# Editing a minibinder against a bacterial Hpt domain

The binder covers a helical surface of a bacterial Hpt domain-containing protein, where leucines, tyrosines and glycines lie among aspartates, arginines and a histidine. The binder itself has 71 residues, forming two helices joined by a loop.

Target sequence: MPRVTIDPDLADLVPGYLGNRRADVDRIGAALAVSDFATVRRLGHSMKGTGGGYGFDEITRLGGGIEDAALVTDADTVRALNSELAHYLAVVEVDYGAASVFPDRPS

Starting binder: MKEKIRKTKRSVRISKKSVRILEKFLSKAKAKGDDDSAEDFQSNLEQHIAQLEYYKERLKELKAEYRRANA

Predicted starting complex, target first:
Amino acid sequence: MPRVTIDPDLADLVPGYLGNRRADVDRIGAALAVSDFATVRRLGHSMKGTGGGYGFDEITRLGGGIEDAALVTDADTVRALNSELAHYLAVVEVDYGAASVFPDRPS
Amino acid sequence: MKEKIRKTKRSVRISKKSVRILEKFLSKAKAKGDDDSAEDFQSNLEQHIAQLEYYKERLKELKAEYRRANA
């Protein structure tokens, strides 16, 4: 199972970020259904541009691949990468390092 | 009661940090002219501003309850 170690300072941000990426999987699928490669390119670019800030290098890679495929209207490659993204989001385990500050400590 | 207040204070601090981090991400994306990434950071920023306001209000409620219980 893929594991990602994320800066503990980002722990509060990660669930929302990943939730938005799950929604993007659906939006890419819908855009492909109507051959809206401009939307696919935009969503791929946003993943490419945001993934590194959080530490999700795999999202950065998949986003860039989706953007590149959309630029050349390669629907089959977009579909394959979008499926890989959906799988990654379903199975990724996030670890905040051994020194995660107060993730489960009661106040 | 005091434990709930401490936990909520920590949530306020964490949410403030999240807002500051997203403001930095948003500023960097805007400086690069990356409108698509800026849009995503802006949406997340708005979500975390709402979260911060929720915890601030919750803290006010808990402090009021504590004062009443110890009057």

Every structure and effect described here comes from a prediction model, and no binding was measured. Each variant is made from, and compared with, the incumbent, the best design so far. Residues belong to the binder unless marked as the target's.

## p.Arg10Tyr and p.Ser15His

Problem: In the first helix, Arg10 rests against target Phe102 and Ser15 grazes target Asp12. What happens with two aromatic replacements?

Solution: The variant ranks far lower, and the model cannot place it reliably. Histidine may crowd target Asp12, but the two edits cannot be judged separately.

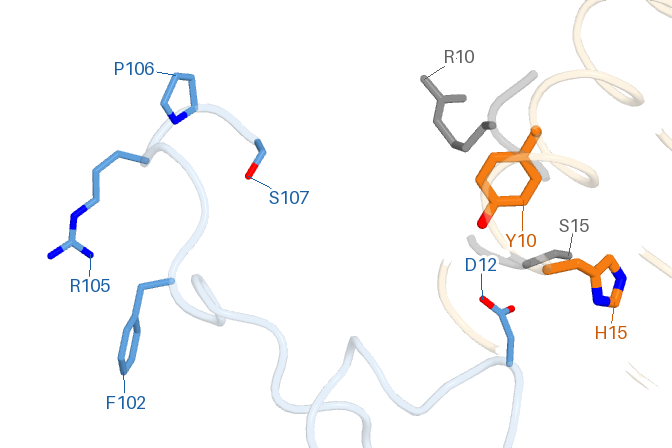
p.Arg10Tyr and p.Ser15His near target Asp12 and Phe102, with old side chains gray, new ones orange and target residues blue. The close-ups each come from a single predicted structure, whose polar contacts are dashed; the discussion ignores those that don't recur across predictions.

## p.Arg10Gln

Problem: Does it matter if Arg10, the neighbor of target Phe102, alone becomes a neutral glutamine?

Solution: The ranking is about level, so the starting design stays. Gln10 only brushes target Phe102, which suggests that this contact contributes little.

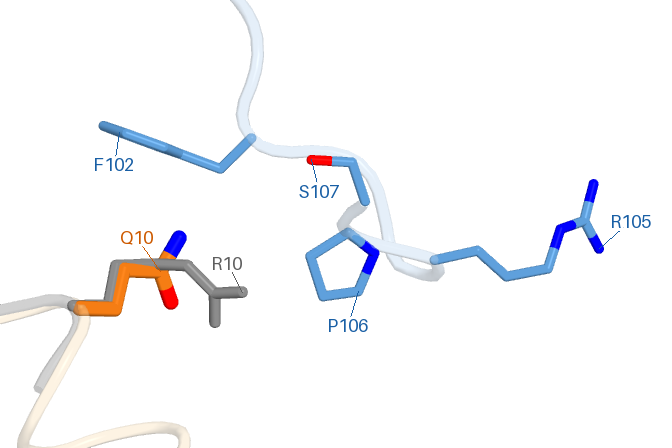
p.Arg10Gln beside target Phe102, Arg105, Pro106 and Ser107.

## p.Arg6Glu, p.Ser18Leu, p.Ser37His and p.Phe41Asp

Problem: Arg6 skims target Ser107, while Ser18 hydrogen-bonds to target Asp12 and touches target Leu13. In the second helix, Ser37 lightly meets target His45, Ser46, Gly49 and Thr50, and Phe41 lies against target Thr50. How do four replacements fare?

Solution: The calculation strongly disfavors them and finds no dependable arrangement. Leucine cannot supply Ser18's hydrogen bond, and aspartate puts charge where a ring lay; either could contribute.

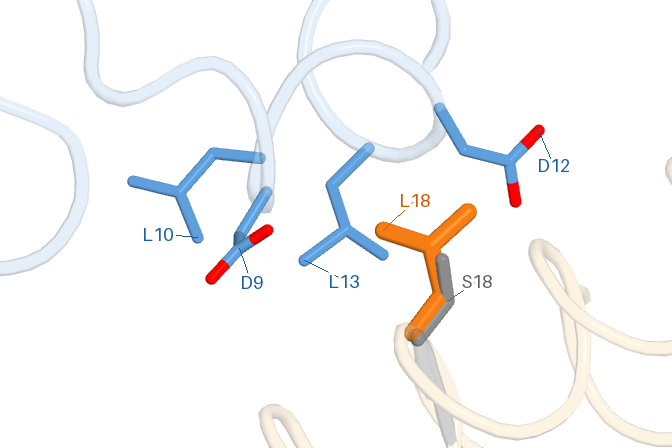
p.Ser18Leu, laid onto the incumbent's pose, near target Asp9, Leu10, Asp12 and Leu13.

## p.Phe25Tyr

Problem: Phe25, in the first helix, covers target Gly53 and Tyr54. What does an added hydroxyl do?

Solution: The modelled interaction is essentially unchanged, and the edit is not kept. Tyr25 hydrogen-bonds to the backbone of target Gly53 but leaves target Tyr54, which Phe41 now touches. The gains and losses seem to cancel.

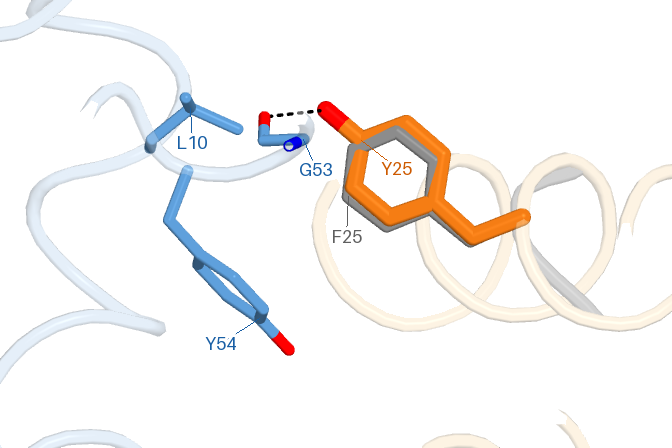
p.Phe25Tyr with target Leu10, Gly53 and Tyr54.

## p.Ser18Asn and p.Ile21Ala

Problem: Ser18 bonds to target Asp12 beside target Leu13, and Ile21 nestles against target Asp9, Leu10 and Leu13. What if the first grows and the second shrinks?

Solution: By the model, this variant is much less likely to bind, and its position is uncertain. Alanine probably leaves the target's leucines uncovered, and asparagine may fit poorly where serine sat.

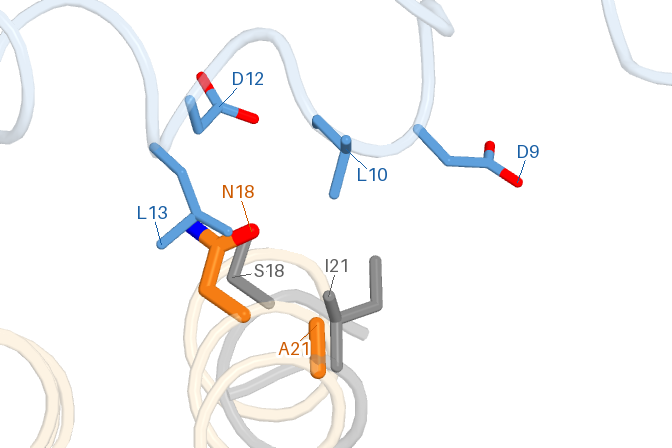
p.Ser18Asn and p.Ile21Ala facing target Asp9, Leu10, Asp12 and Leu13.

## p.Lys17Arg, p.Asp34Ala, p.Ser37Thr and p.Phe41Gln

Problem: Lys17 forms a salt bridge with target Asp9, and Asp34, in the loop, hydrogen-bonds to target His45. Ser37 sits loosely near target Gly49, and Phe41 meets target Thr50. Where does this combination rank?

Solution: It ranks far lower, with no trustworthy docking. The edits at 17 and 37 are chemically mild, so losing Asp34's carboxylate or Phe41's ring is the more plausible cause, though neither is isolated.

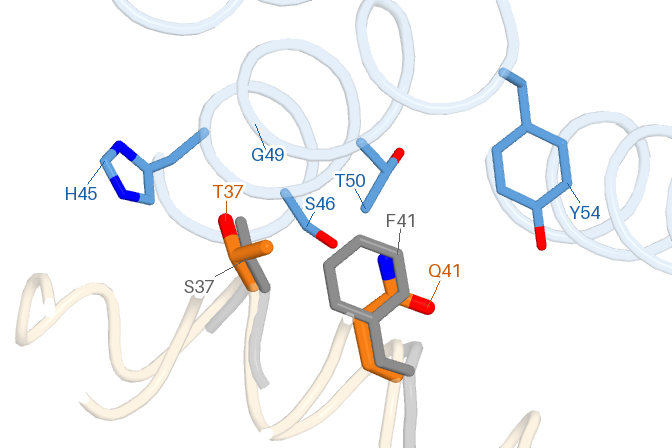
p.Ser37Thr and p.Phe41Gln near target His45, Ser46, Gly49, Thr50 and Tyr54.

## p.Asp40Trp

Problem: Asp40, in the second helix, pairs with target Arg21 and touches target Thr50. What follows from a tryptophan here?

Solution: The modelled interaction gets much weaker, and no convincing complex emerges. The edit removes the charge that complements target Arg21, and the bulky ring probably lacks room.

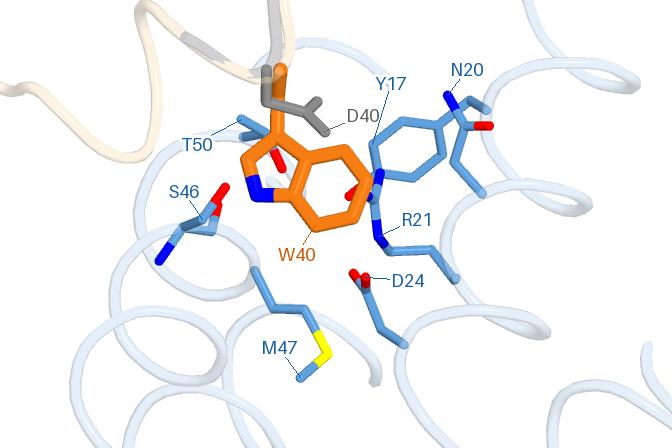
p.Asp40Trp, laid onto the incumbent's pose, among target Tyr17, Asn20, Arg21, Ser46 and Thr50.

## p.Asp36Trp

Problem: Asp36, near the start of the second helix, forms a salt bridge with target Arg41 and touches target Arg42. What follows from a tryptophan here?

Solution: This variant ranks higher and becomes the incumbent. Trp36 lies against target Arg41, Arg42 and His45, and its backbone hydrogen-bonds to target Ser46. Ser37 also settles onto target Gly49. Broad aromatic rings suit arginine and histidine side chains, and that coverage apparently outweighs the lost salt bridge.

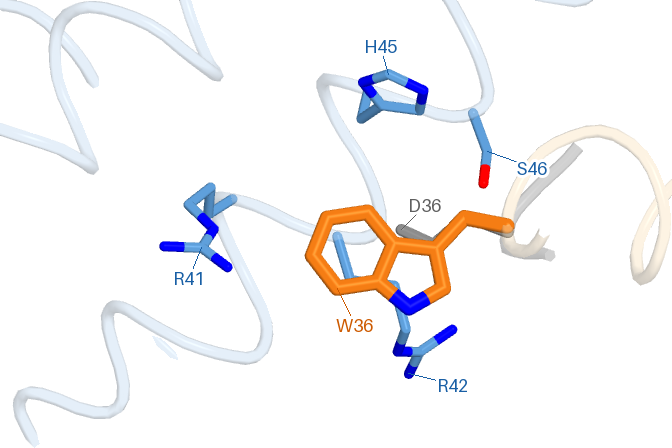
p.Asp36Trp with target Arg41, Arg42, His45 and Ser46.

## p.Ile21Leu, p.Asp34Glu, p.Ser37Arg and p.Gln51Met

Problem: Ile21 contacts target Asp9, Leu10 and Leu13, and Ser37 contacts target Gly49. Asp34 and Gln51 hydrogen-bond to target His45 and Asp12, respectively. How does the model treat these replacements?

Solution: They are heavily disfavored, leaving the binding geometry unresolved. Arginine may be too large against target Gly49, and methionine gives up a hydrogen bond, but any of the edits could be responsible.

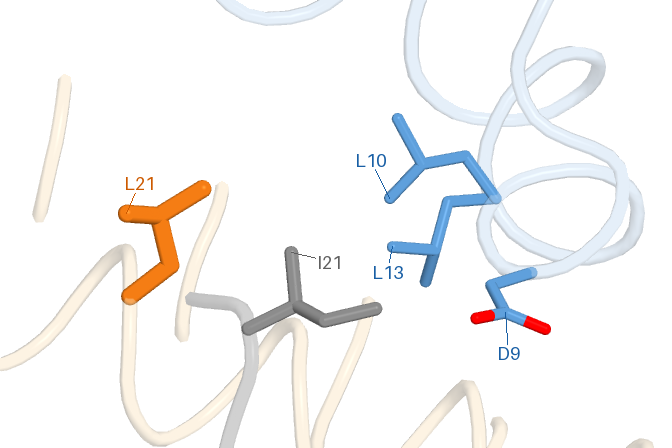
p.Ile21Leu beside target Asp9, Leu10 and Leu13.

## p.Asp34Glu

Problem: Asp34 both leans on target His45 and hydrogen-bonds to it. What does one extra methylene do on its own?

Solution: The design falls far lower in the ranking. Glu34 keeps the hydrogen bond but loses the close packing, so the loop seems to need aspartate's short reach as well as its charge. This edit could by itself account for the previous result.

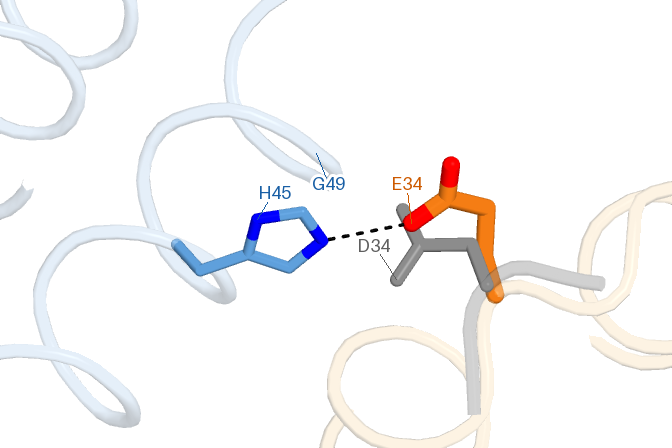
p.Asp34Glu near target His45 and Gly49.

## p.Leu22Phe and p.Phe41Leu

Problem: Leu22 touches target Leu13, and Phe41 touches target Thr50. What happens when they trade side chains?

Solution: Binding becomes much less likely by the model, which settles on no clear placement. Both sites stay hydrophobic, so shape is the probable issue, either between the binder's helices or against the target.

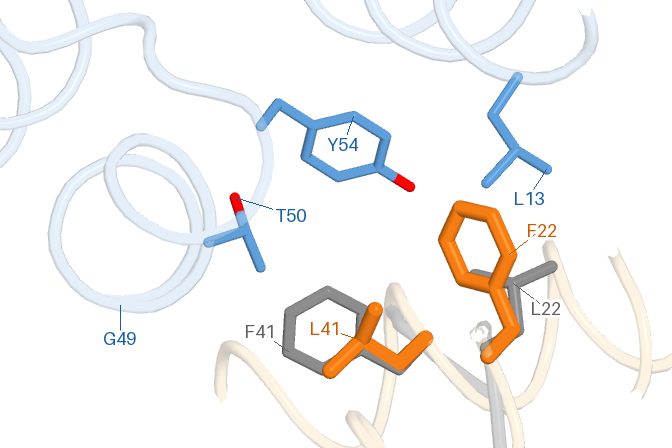
p.Leu22Phe and p.Phe41Leu, laid onto the incumbent's pose, near target Leu13, Gly49, Thr50 and Tyr54.

## p.Phe25Met

Problem: In the incumbent, Phe25 reaches target Leu10 as well as target Gly53 and Tyr54. How does flexible methionine compare?

Solution: The calculation has no real preference, and Phe25 stays. Met25 retains target Gly53 and Tyr54 but misses target Leu10. The site appears to accept a large hydrophobic side chain with or without a ring.

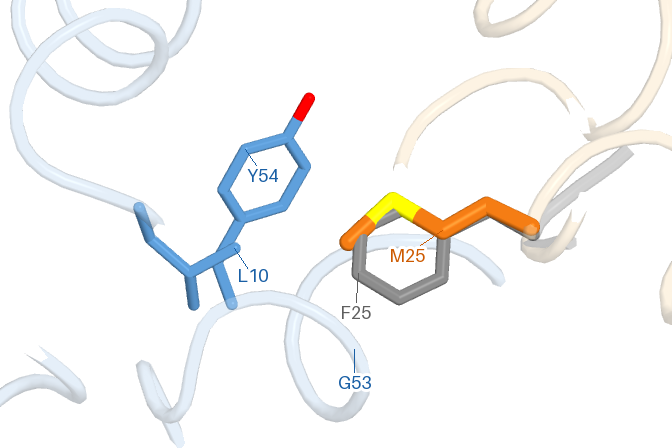
p.Phe25Met with target Leu10, Gly53 and Tyr54.

## p.Ser37Val and p.Asp40Glu

Problem: Ser37 sits against target Gly49, while Asp40 pairs with target Arg21 beside target Thr50. What do slightly larger residues bring?

Solution: The modelled interaction gets stronger, and both edits enter the incumbent. Both residues keep their partners, although hydrogen bonds from Trp36 to target Ser46 and from Asn44 to target Asn20 disappear. Valine may cover the glycine better, or glutamate may reach the arginine more comfortably; the contacts do not say which.

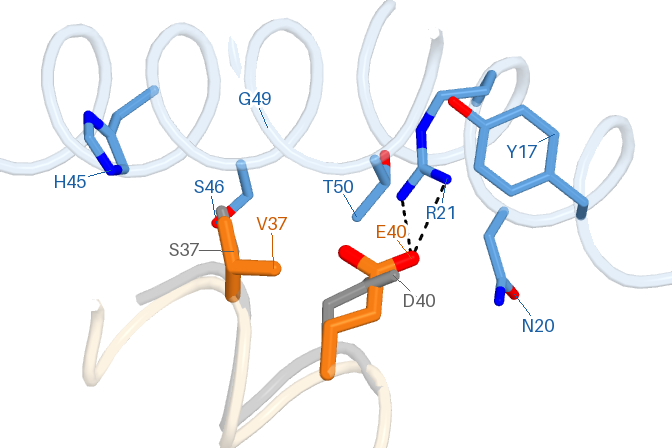
p.Asp40Glu and p.Ser37Val near target Arg21, Gly49 and Thr50.

## p.Phe25Trp, p.Asp35Thr, p.Phe41His and p.Ala69Leu

Problem: Phe25 spans target Leu10, Gly53 and Tyr54, and Phe41 meets target Thr50. Asp35 and Ala69, at opposite ends of the second helix, make no lasting target contact. How does this set fare?

Solution: The calculation favors it, and all four edits carry forward. Trp25 adds target Leu13 to the earlier partners, and Asn44 regains its bond to target Asn20. His41 only grazes target Thr50, while Thr35 and Leu69 stay clear of the target. The wider ring at 25 is a plausible source of the gain, but it is not tested alone.

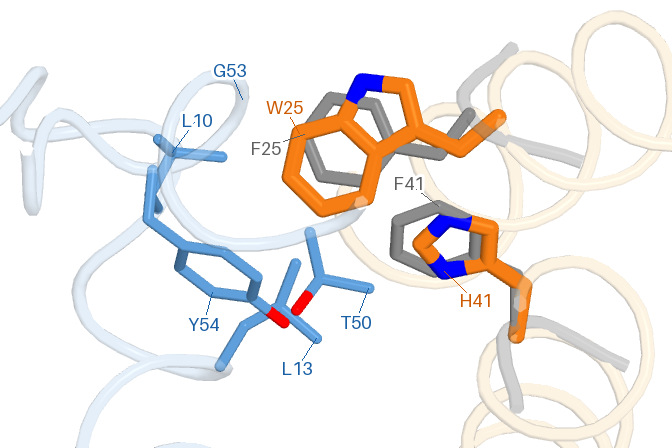
p.Phe25Trp and p.Phe41His with target Leu10, Leu13, Thr50, Gly53 and Tyr54.

## p.Lys17Glu, p.Ile21Val, p.Leu22Phe and p.Glu40Lys

Problem: Lys17 and Glu40 form salt bridges with target Asp9 and Arg21, while Ile21 and Leu22 both touch target Leu13. What comes of reversing the charges and resizing the hydrophobic pair?

Solution: The variant ranks far lower. It docks differently, with Glu17 on target Leu13, Val21 on target Leu10, Phe22 on target Gly53, and Lys40 out of steady contact. Repulsion at both former salt bridges probably helps displace it.

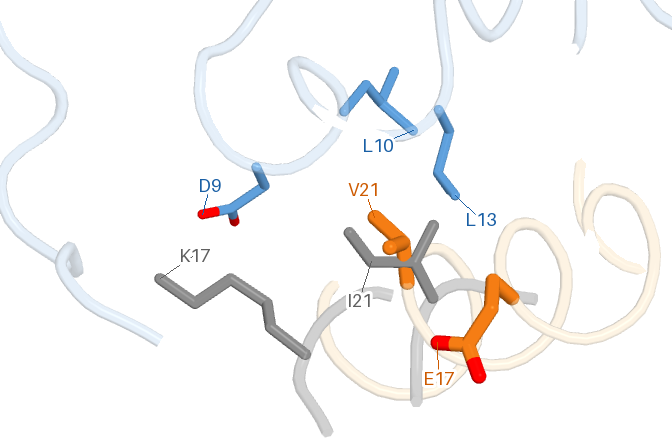
p.Ile21Val and p.Lys17Glu near target Asp9, Leu10 and Leu13.

## p.Lys17Pro

Problem: Lys17 lies against target Asp9 and complements its charge. What does proline do here?

Solution: The modelled interaction gets weaker. Pro17 still touches target Asp9, but the salt bridge is gone. Ile21 also loses target Leu13, and Asn44 its bond to target Asn20. Besides removing the charge, proline may distort the first helix.

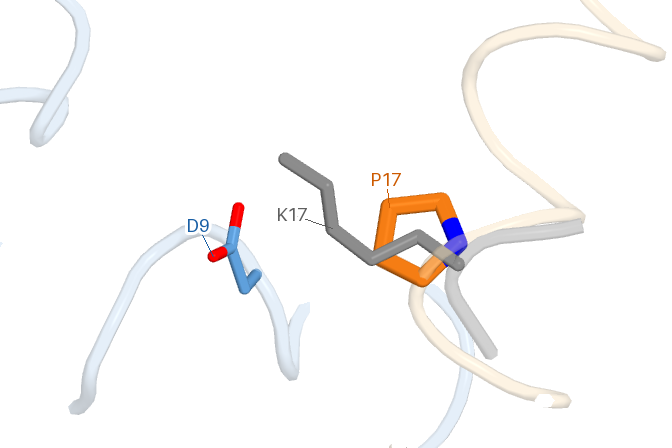
p.Lys17Pro beside target Asp9.

## p.Arg13Asn, p.Ile14Val, p.Lys17Glu and p.Ser18Tyr

Problem: Arg13 has no regular target partner, Ile14 touches target Asp12, Lys17 pairs with target Asp9, and Ser18 bonds to target Asp12. What results from rewriting this stretch?

Solution: By the model, the variant is far less likely to bind. Tyr18 hydrogen-bonds to the backbone of target Asp9 and Asp12 and touches both neighboring leucines, but Ile21 loses target Asp9 and Leu13, and Asn44 loses target Asn20. Val14 and Glu17 meet target Phe102, while Asn13 stays free. Tyrosine's bulk and glutamate's charge may push the helix out of place, despite the new contacts.

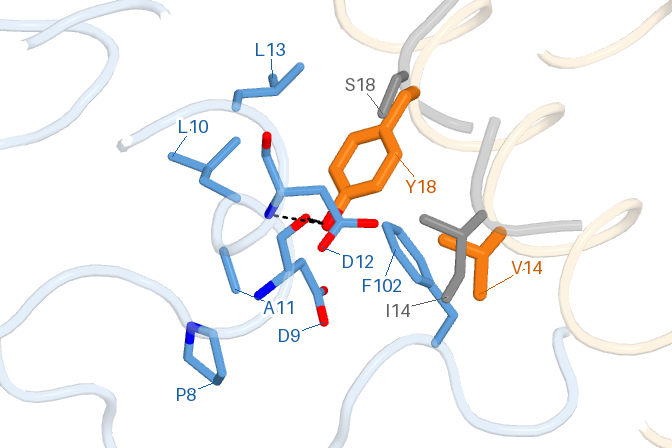
p.Ser18Tyr and p.Ile14Val near target Asp9, Leu10, Asp12, Leu13 and Phe102.

## What this target wants from a binder

The best design carries p.Phe25Trp, p.Asp35Thr, p.Asp36Trp, p.Ser37Val, p.Asp40Glu, p.Phe41His and p.Ala69Leu. It ranks far higher than the start, and its interface is predicted with confidence.

Final binder: MKEKIRKTKRSVRISKKSVRILEKWLSKAKAKGDTWVAEEHQSNLEQHIAQLEYYKERLKELKAEYRRLNA

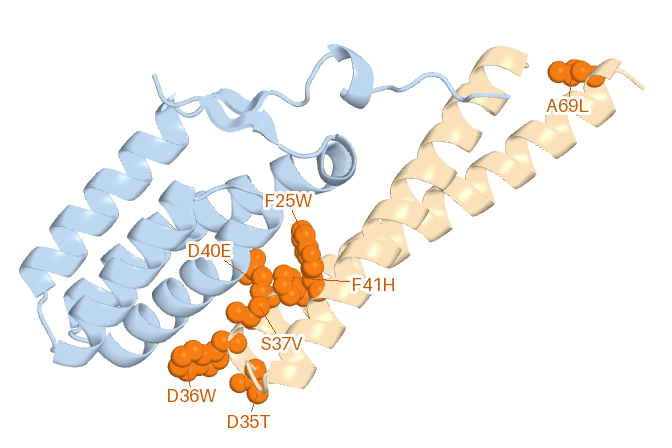
The whole final complex, with the target pale blue, the binder pale orange and side chains that differ from the start as orange spheres.

The predictions favor hydrophobic coverage of target Leu10, Leu13, Gly53 and Tyr54, supplied by Ile21, Leu22 and a large residue at 25, where several side chains are tolerated. They also favor tryptophan at 36 against target Arg42 and His45, and a compact residue such as valine at 37 against target Gly49.

The preferred polar residues are a positive Lys17 for target Asp9, an acid at 40 for target Arg21, and the short Asp34 for target His45. Ser18, His48 and Gln51 hydrogen-bond to target Asp12, and Asn44 to target Asn20, although none is tested alone. Arg10 appears to matter little.

The calculation argues against glutamate at 34, tryptophan at 40 and proline at 17. With less certainty, because the edits come in groups, it also disfavors reversing the salt-bridge charges, enlarging Ser18 and reshaping Ile21 or Leu22.